# A minibinder on the surface of a bacterial tyrosine kinase

Let's begin with a methionine. It sits on a strand of our target, a non-specific protein-tyrosine kinase from Bacillales, and a strand and two helices of our 63-residue minibinder gather around it.

The target: MPKLSTDSSITMQKNPNSPASEAYRSLRFNIDCSVFGREAKTITVTSSGRGEGKTTTAINLAVAYAQTGKKVVLVDADLRNPSIHLTFREDNAKGLTNYLANQSTWNEIVRESYIENLSFVTSGPAPQNPSGLLASHQMDVLLAELSATYDMVIVDTTSILTVTDAKIMATKCDGTLLIVKSGKVKRGIAKKVKEELHLANVNLIGVVMNEVKSDHASSYL

The starting binder: MKKFSERLKKKFREFIKKGNEQMFVGKDDDFDLLEMLGIYDEVKDNPDASEELKEMLKDILSD

The two are predicted to dock like this:
Amino acid sequence: MPKLSTDSSITMQKNPNSPASEAYRSLRFNIDCSVFGREAKTITVTSSGRGEGKTTTAINLAVAYAQTGKKVVLVDADLRNPSIHLTFREDNAKGLTNYLANQSTWNEIVRESYIENLSFVTSGPAPQNPSGLLASHQMDVLLAELSATYDMVIVDTTSILTVTDAKIMATKCDGTLLIVKSGKVKRGIAKKVKEELHLANVNLIGVVMNEVKSDHASSYL
Amino acid sequence: MKKFSERLKKKFREFIKKGNEQMFVGKDDDFDLLEMLGIYDEVKDNPDASEELKEMLKDILSD
Repeated sequence: MPKLSTDSSITMQKNPNSPASEAYRSLRFNIDCSVFGREAKTITVTSSGRGEGKTTTAINLAVAYAQTGKKVVLVDADLRNPSIHLTFREDNAKGLTNYLANQSTWNEIVRESYIENLSFVTSGPAPQNPSGLLASHQMDVLLAELSATYDMVIVDTTSILTVTDAKIMATKCDGTLLIVKSGKVKRGIAKKVKEELHLANVNLIGVVMNEVKSDHASSYL
Repeated sequence: MKKFSERLKKKFREFIKKGNEQMFVGKDDDFDLLEMLGIYDEVKDNPDASEELKEMLKDILSD
């Protein structure tokens, strides 16, 4: 069960005074400053590639907003590699794909987490055509329903360059947050991501640059 | 050779030095900082990197 360590991804809850938690609060503040005049209620979170901290950032940002008293829903739209159900230790039998396939209502797929003001929607069972479901009119209806009920809707998606899922979700949401990690980004990748987002006319809120080092060992040397 | 602003080079150098931190990059600066990160990642441990990229990284990390 290699994903049982996903509870460590909720730094805002586990280590609220850590530098990482301060960074998520700073990220929340900067996002709020960046969306002047019109609130971005729906935010797509994507990345340039795998292992860049996309899902961890989406979760902790959602917690950061919930901690201000906002009603937040976190949606797992990474239908290909879902993990939010693991973070909250829930099954994945009923979620987003069930709604998109007209098998469940939106009230049936939204769950309250143990974190105050934070609800979530798991991906649901893996579909045969993930991008087709995300592109459907039903996805637009769901986003409208969630926006009417919650103060913030945070949508975790795939990385932006491998499949169309994230671009589809970015076009449906008010804003997009791109996650990248030091050591994982090559020069050509940055230009390619810029071109993909520009062609899709996506509202890029900004980029989050993550750095992960094993610095506790070096601090004792 | 592309030239990056001194403000962004300083911001990038601080990001690399601190480690383990997130840095939010707003819309105006986002792709220049990503390009600097790409140059850094491509060159830092690669003796076969092009001379142009090595000069660009030297400029980014100076001052």

That methionine is Met209. Every structure and binding effect we discuss is inferred by computation, not observed. Each variant is built on the current lead, the best design so far, and compared with it. Substituted residues belong to the binder, and the partners they touch belong to the target.

## The binder's strand

We start with isoleucine in place of Met23, which lies against Met209 and hydrogen-bonds to it, backbone to backbone. The variant ranks about level, so we keep methionine. Isoleucine gives up those contacts and touches Leu27, perhaps an even trade.

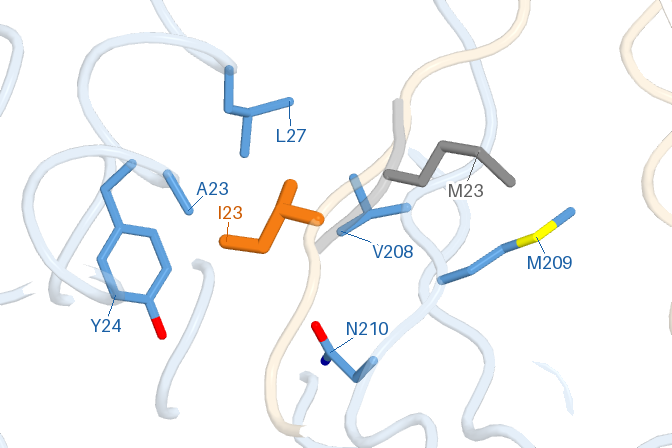
Isoleucine in place of Met23 near target Leu27 and Met209, with the old side chain gray, the new one orange and the target blue. Throughout, dashed lines are the polar contacts of just the one model drawn; the discussion ignores those that don't recur across predictions.

Now try leucine in place of Val25, which pairs with the backbone of Val207 and touches Val207 and Met209. This is predicted to bind better and becomes the current lead. Leucine keeps the same partners, while binder Leu61 gains target Leu221. The longer side chain may fit this nonpolar patch more snugly.

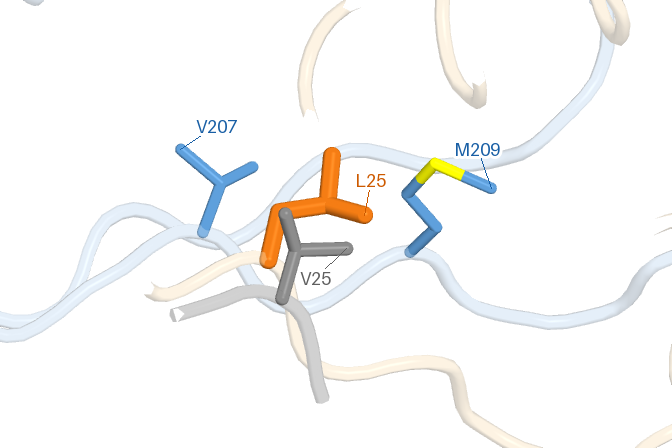
Leucine in place of Val25, with target Val207 and Met209.

## Along the second helix

Next comes asparagine in place of Tyr40, which hydrogen-bonds to the backbone of Lys213 and rests against Ala217. The variant ranks far lower, and tyrosine stays. No reliable binding pose emerges; asparagine probably lacks the reach and surface of the ring.

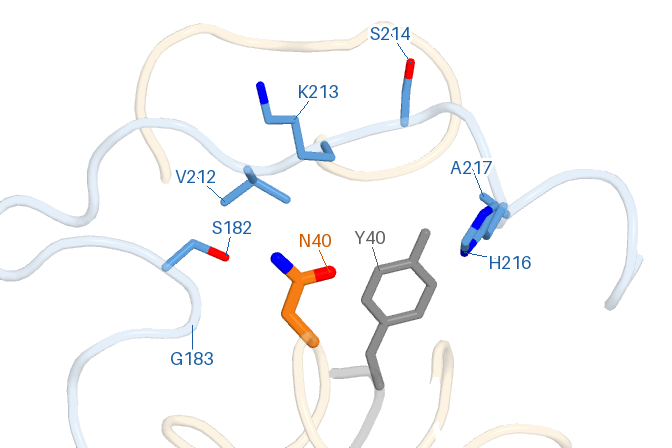
Asparagine in place of Tyr40, overlaid on the earlier pose, near target Lys213 and Ala217.

Consider leucine in place of Gly38, which only grazes Arg187. The modelled interaction gets weaker, so we retain glycine. Leucine reaches Val185, Arg187 and Ala190, but the binder shifts, and its Gln22 loses Ala23, Tyr24 and Val208. Added bulk here seems to displace the binder.

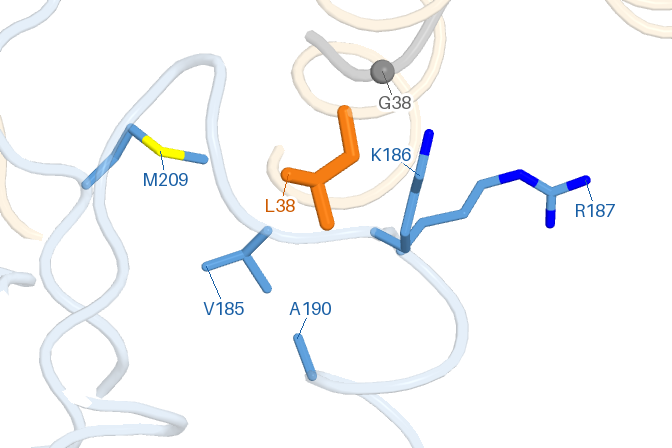
Leucine in place of Gly38, with target Val185, Arg187 and Ala190.

What about glycine in place of Asp30, which has no consistent partner in the current lead? The modelled interface improves, and we carry glycine forward. It hardly meets Val207, but binder Lys27 gains a backbone hydrogen bond to Ile205, and binder Phe31 reaches Leu197. Removing an unpaired charge may let this region settle, although binder Leu25 loses its side-chain contacts.

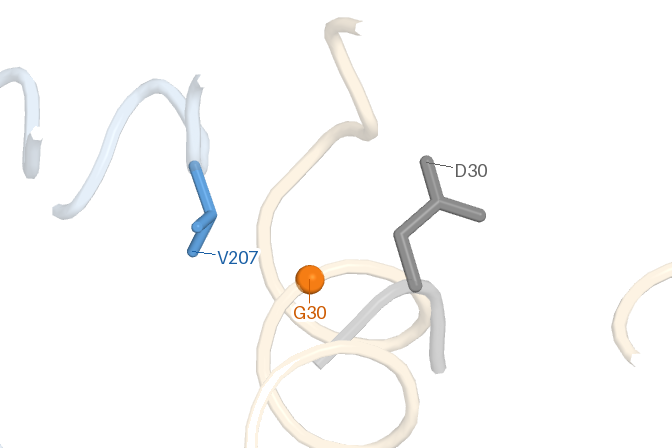
Glycine in place of Asp30 near target Val207, with the old binder overlaid on the new pose.

One turn along, we put threonine in place of Leu34, which nestles against Ala190 and Val193. This is expected to hurt badly, and leucine remains. The variant finds no dependable pose, plausibly because a short, polar side chain fills this greasy spot poorly.

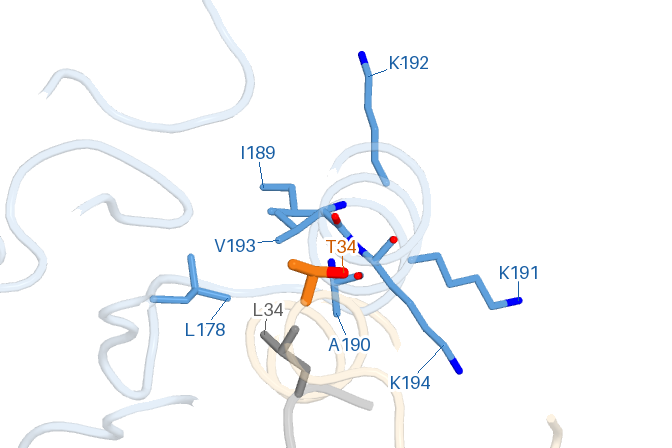
Threonine in place of Leu34, overlaid on the earlier pose, near target Ala190 and Val193.

## Where strand and helices meet the target

Here we have two substitutions together: valine back in place of Leu25, now holding only its backbone bond to Val207, and aspartate in place of Glu35, which has no regular partner. The variant ranks far higher and becomes the current lead. Valine keeps the backbone bond, aspartate forms a salt bridge with Lys194, and binder Glu21 gains Pro19 and Ala20. The charge pair is an appealing explanation, but we cannot credit either substitution alone.

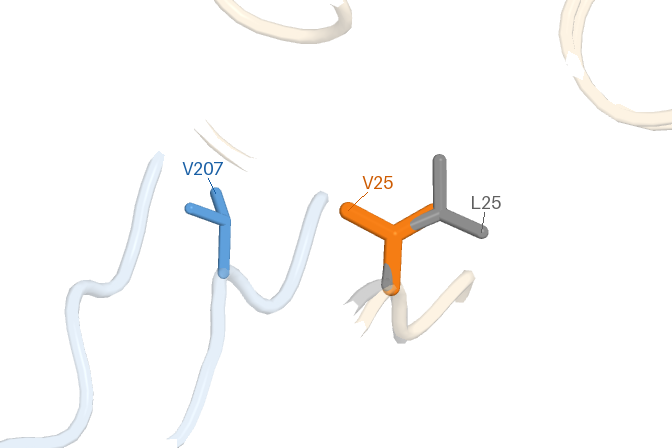
Valine in place of Leu25, with target Val207.

Take aspartate in place of Gly26, which brushes Ile205 and Gly206. The ranking is essentially unchanged, and we stay with glycine. Aspartate makes the same faint contact, suggesting this side chain contributes little.

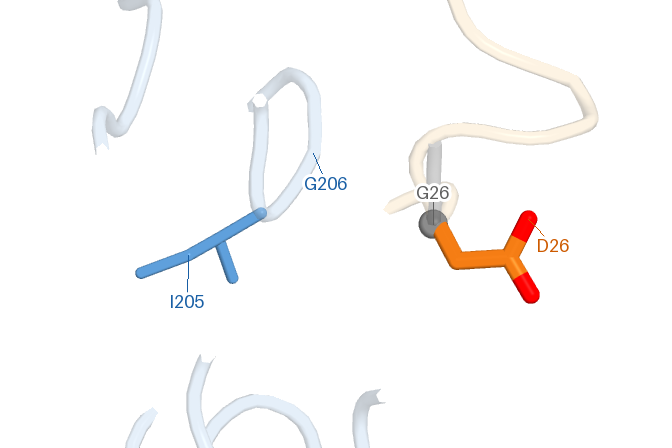
Aspartate in place of Gly26, with target Ile205 and Gly206.

On the first helix, we try leucine in place of Phe15, which covers Met209 and Glu211. The modelled interface deteriorates, so phenylalanine stays. Leucine touches only Met209, and binder Glu21 loses Pro19 and Ala20. The broad ring may help seat that neighboring loop.

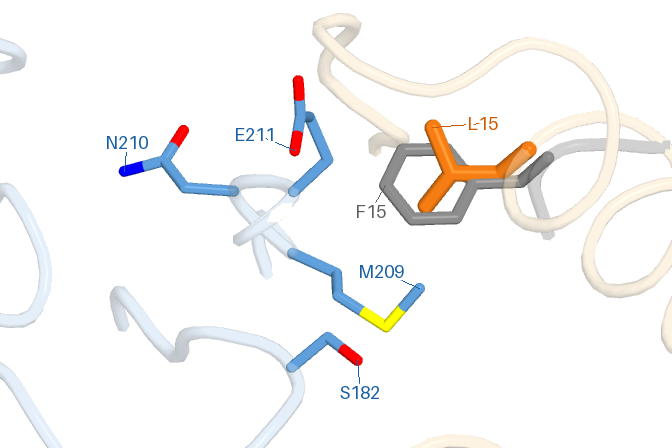
Leucine in place of Phe15, with target Met209 and Glu211.

Back on the strand, phenylalanine goes in place of Met23, still paired with and leaning on Met209. This variant is predicted to bind worse and is dropped. The local contacts survive, but binder Glu21 loses Pro19, Ala20 and its backbone bond to Glu211. A rigid ring may disturb the loop.

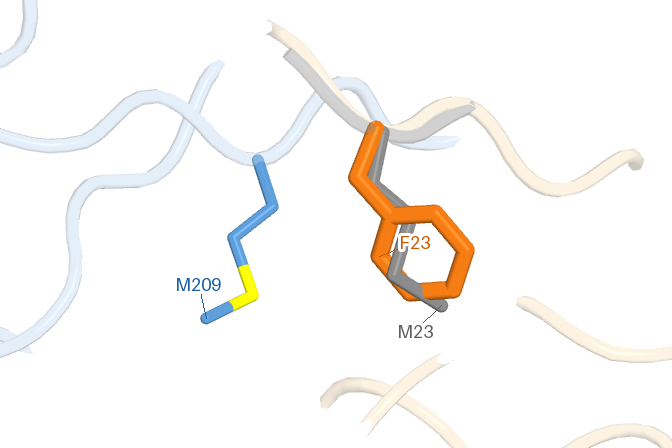
Phenylalanine in place of Met23, with target Met209.

## Facing the target's Lys194 helix

Now look at histidine in place of Phe31, which lies across Lys194 and Leu197. The variant ranks much the same, leaving the current lead as it is. Histidine touches only Lys194, so the Leu197 contact appears dispensable.

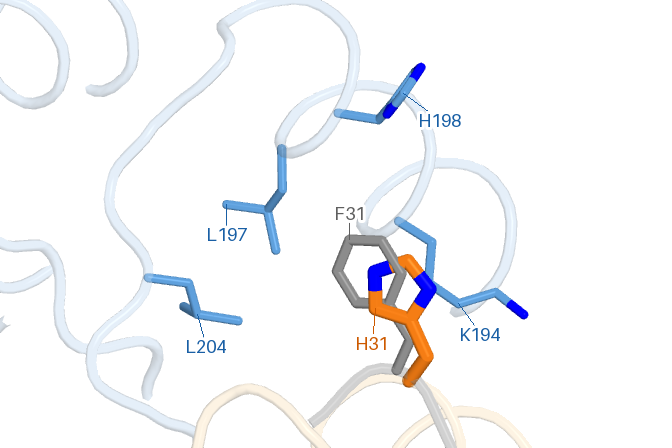
Histidine in place of Phe31, with target Lys194 and Leu197.

We then combine tyrosine in place of that same Phe31 with glutamate in place of Leu34, which now touches Leu178 and Lys194. The modelled interaction gets much weaker, and neither is kept. Tyrosine meets Lys191 and Lys194; glutamate touches Ala190 and forms a salt bridge with Lys194, but loses Leu178. Charge in a nonpolar spot may be costly, though the two effects cannot be separated.

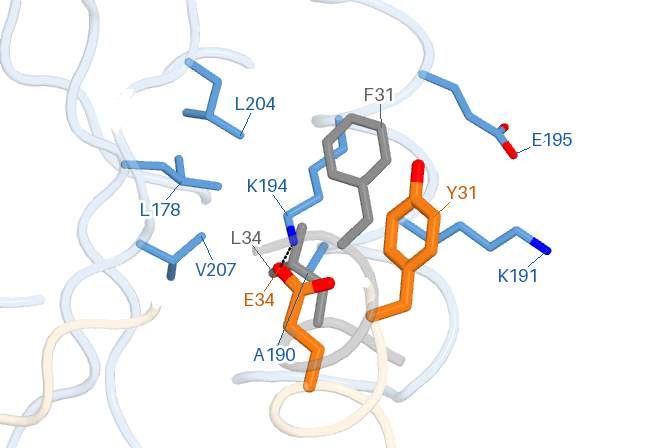
Glutamate in place of Leu34 and tyrosine in place of Phe31, with target Leu178, Ala190, Lys191 and Lys194.

Suppose we put tryptophan in place of Leu34, again starting from its contacts with Leu178 and Lys194. This ranks far lower, so leucine stays. Tryptophan spreads across Ser48, Leu178, Val180, Val185, Ala190 and Val193, yet binder Lys27 loses its backbone bond to Ile205. The large ring probably compromises the fit elsewhere.

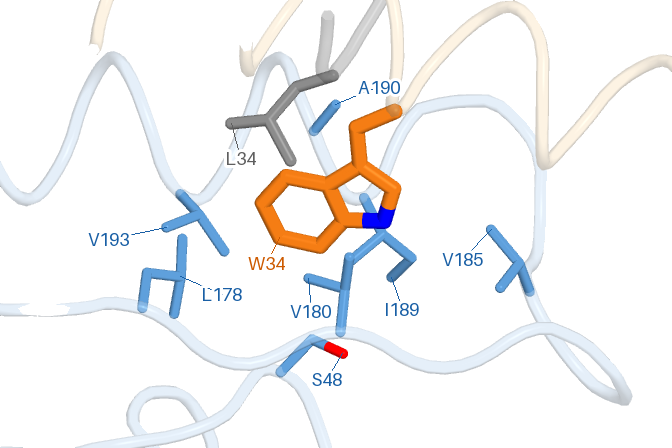
Tryptophan in place of Leu34, with target Ser48, Leu178, Val180, Val185 and Val193.

## Around Glu211

The next variant has isoleucine in place of Phe15, the cover over Met209 and Glu211, and aspartate in place of Glu21. That glutamate touches Pro19 and Ala20, pairs with the backbone of like-charged Glu211, and forms a salt bridge with Lys213. Together they are expected to hurt, and we discard both. Each new residue only skims the target. Lost reach could explain it, but we cannot apportion the blame.

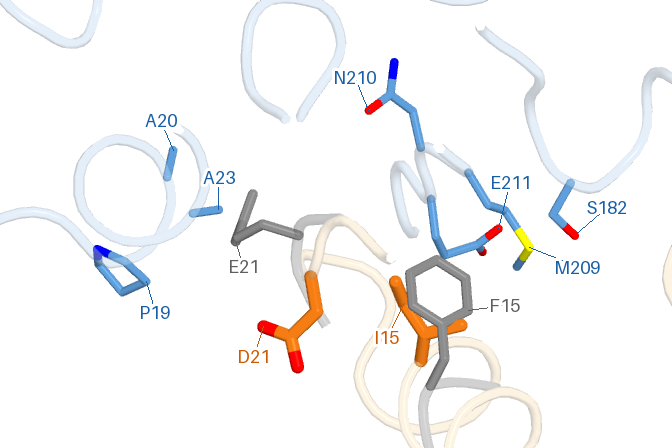
Aspartate in place of Glu21 and isoleucine in place of Phe15, with target Pro19, Ala20, Met209 and Glu211.

## The target's Gly183 loop

Binder Asp41 hydrogen-bonds to the backbone of Gly183, Lys184 and Val185, and also touches Lys186. We test leucine in place of Asp41 together with tyrosine in place of Leu34, the partner of Leu178 and Lys194. The modelled interface deteriorates sharply, and neither goes forward. Tyrosine spreads out much as tryptophan did, while leucine touches Gly183 and Val185 without hydrogen bonds. Either change could be responsible.

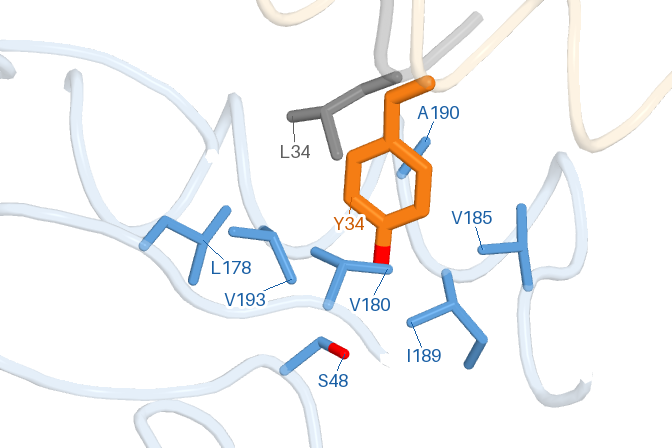
Tyrosine in place of Leu34, with target Ser48, Leu178, Val180, Val185 and Ala190.

Now take valine alone in place of Asp41, with its hydrogen bonds to that loop. The variant is predicted to bind worse, so aspartate remains. Valine touches only Gly183, and binder Glu42 loses Lys186 and its bond to the Arg187 backbone. Hydrocarbon cannot accept hydrogen bonds, which likely explains the loss.

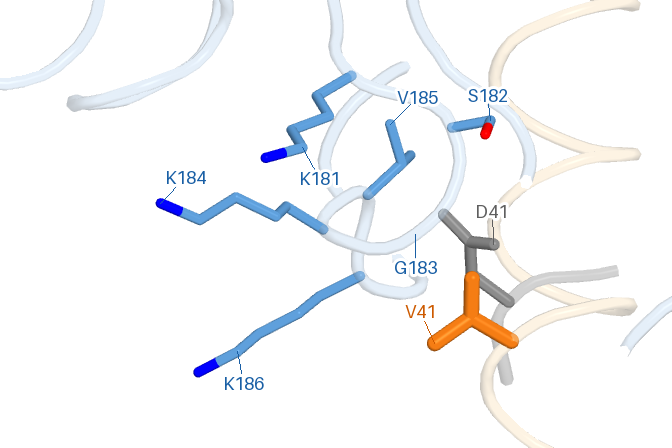
Valine in place of Asp41, with target Gly183, Lys184 and Val185.

And isoleucine in place of the same loop-bound Asp41? It ranks lower, and we keep aspartate. Isoleucine reaches Gly183 and Lys186, and binder Glu42 gains a salt bridge with Arg187, but apparently neither makes up for the missing hydrogen bonds.

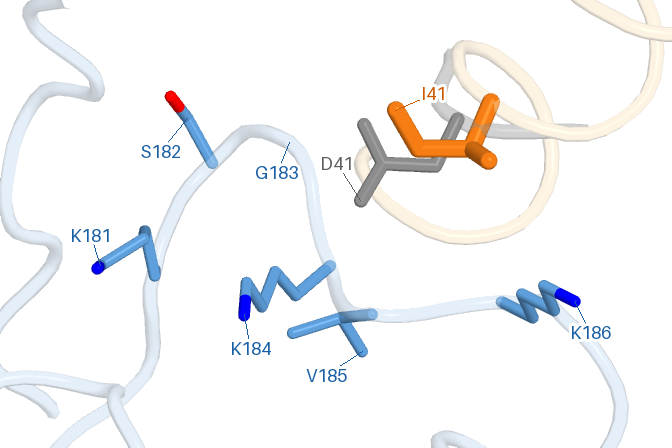
Isoleucine in place of Asp41, with target Gly183, Val185 and Lys186.

## The strand pairing at Val207

We turn to proline in place of Val25, whose backbone is hydrogen-bonded to Val207. The variant ranks far lower and is set aside. No credible pose is found. Proline has no amide hydrogen and constrains the backbone, so it probably breaks the pairing.

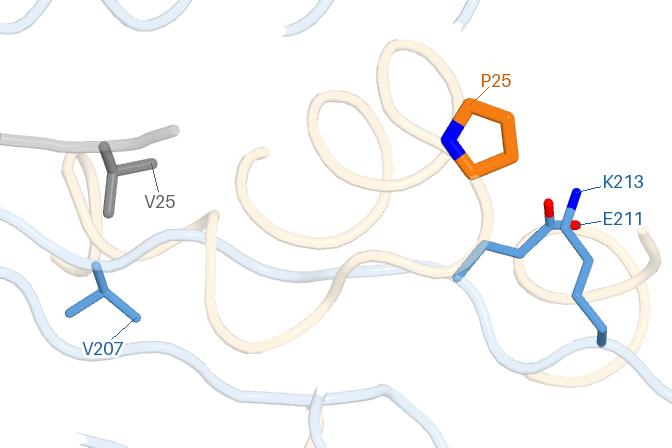
Proline in place of Val25, overlaid on the earlier pose, with target Val207.

## What this surface asks for

Our best design carries glycine in place of Asp30 and aspartate in place of Glu35, with valine restored at position 25. It is predicted to bind far better than the start.

Its sequence: MKKFSERLKKKFREFIKKGNEQMFVGKDDGFDLLDMLGIYDEVKDNPDASEELKEMLKDILSD

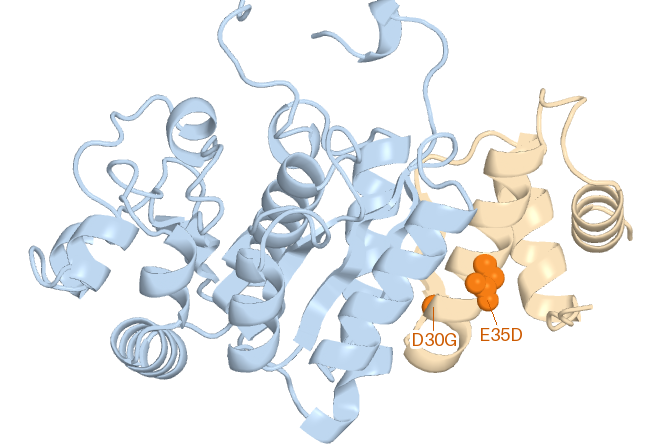
The final complex, with the target pale blue, the binder pale orange and side chains that differ from the start as orange spheres.

The predictions favor a binder whose residues 21 to 27 follow the target's backbone from Glu211 to Ile205, with valine or leucine at 25 and nonpolar cover over Met209, notably from Phe15. On the second helix, they favor a medium-sized aliphatic residue at 34, glycine at 30 and 38, tyrosine at 40, and a carboxylate at 41 to hold the Gly183 loop. Aspartate at 35 pairs with target Lys194, though its separate contribution is untested. Binder positions 26 and 31 show some tolerance.

They disfavor proline at 25, phenylalanine at 23, smaller aliphatic residues at 15, polar or oversized ones at 34, and hydrocarbon at 41. Touching more of this target is not expected to help when it costs the binder its backbone hydrogen bonds.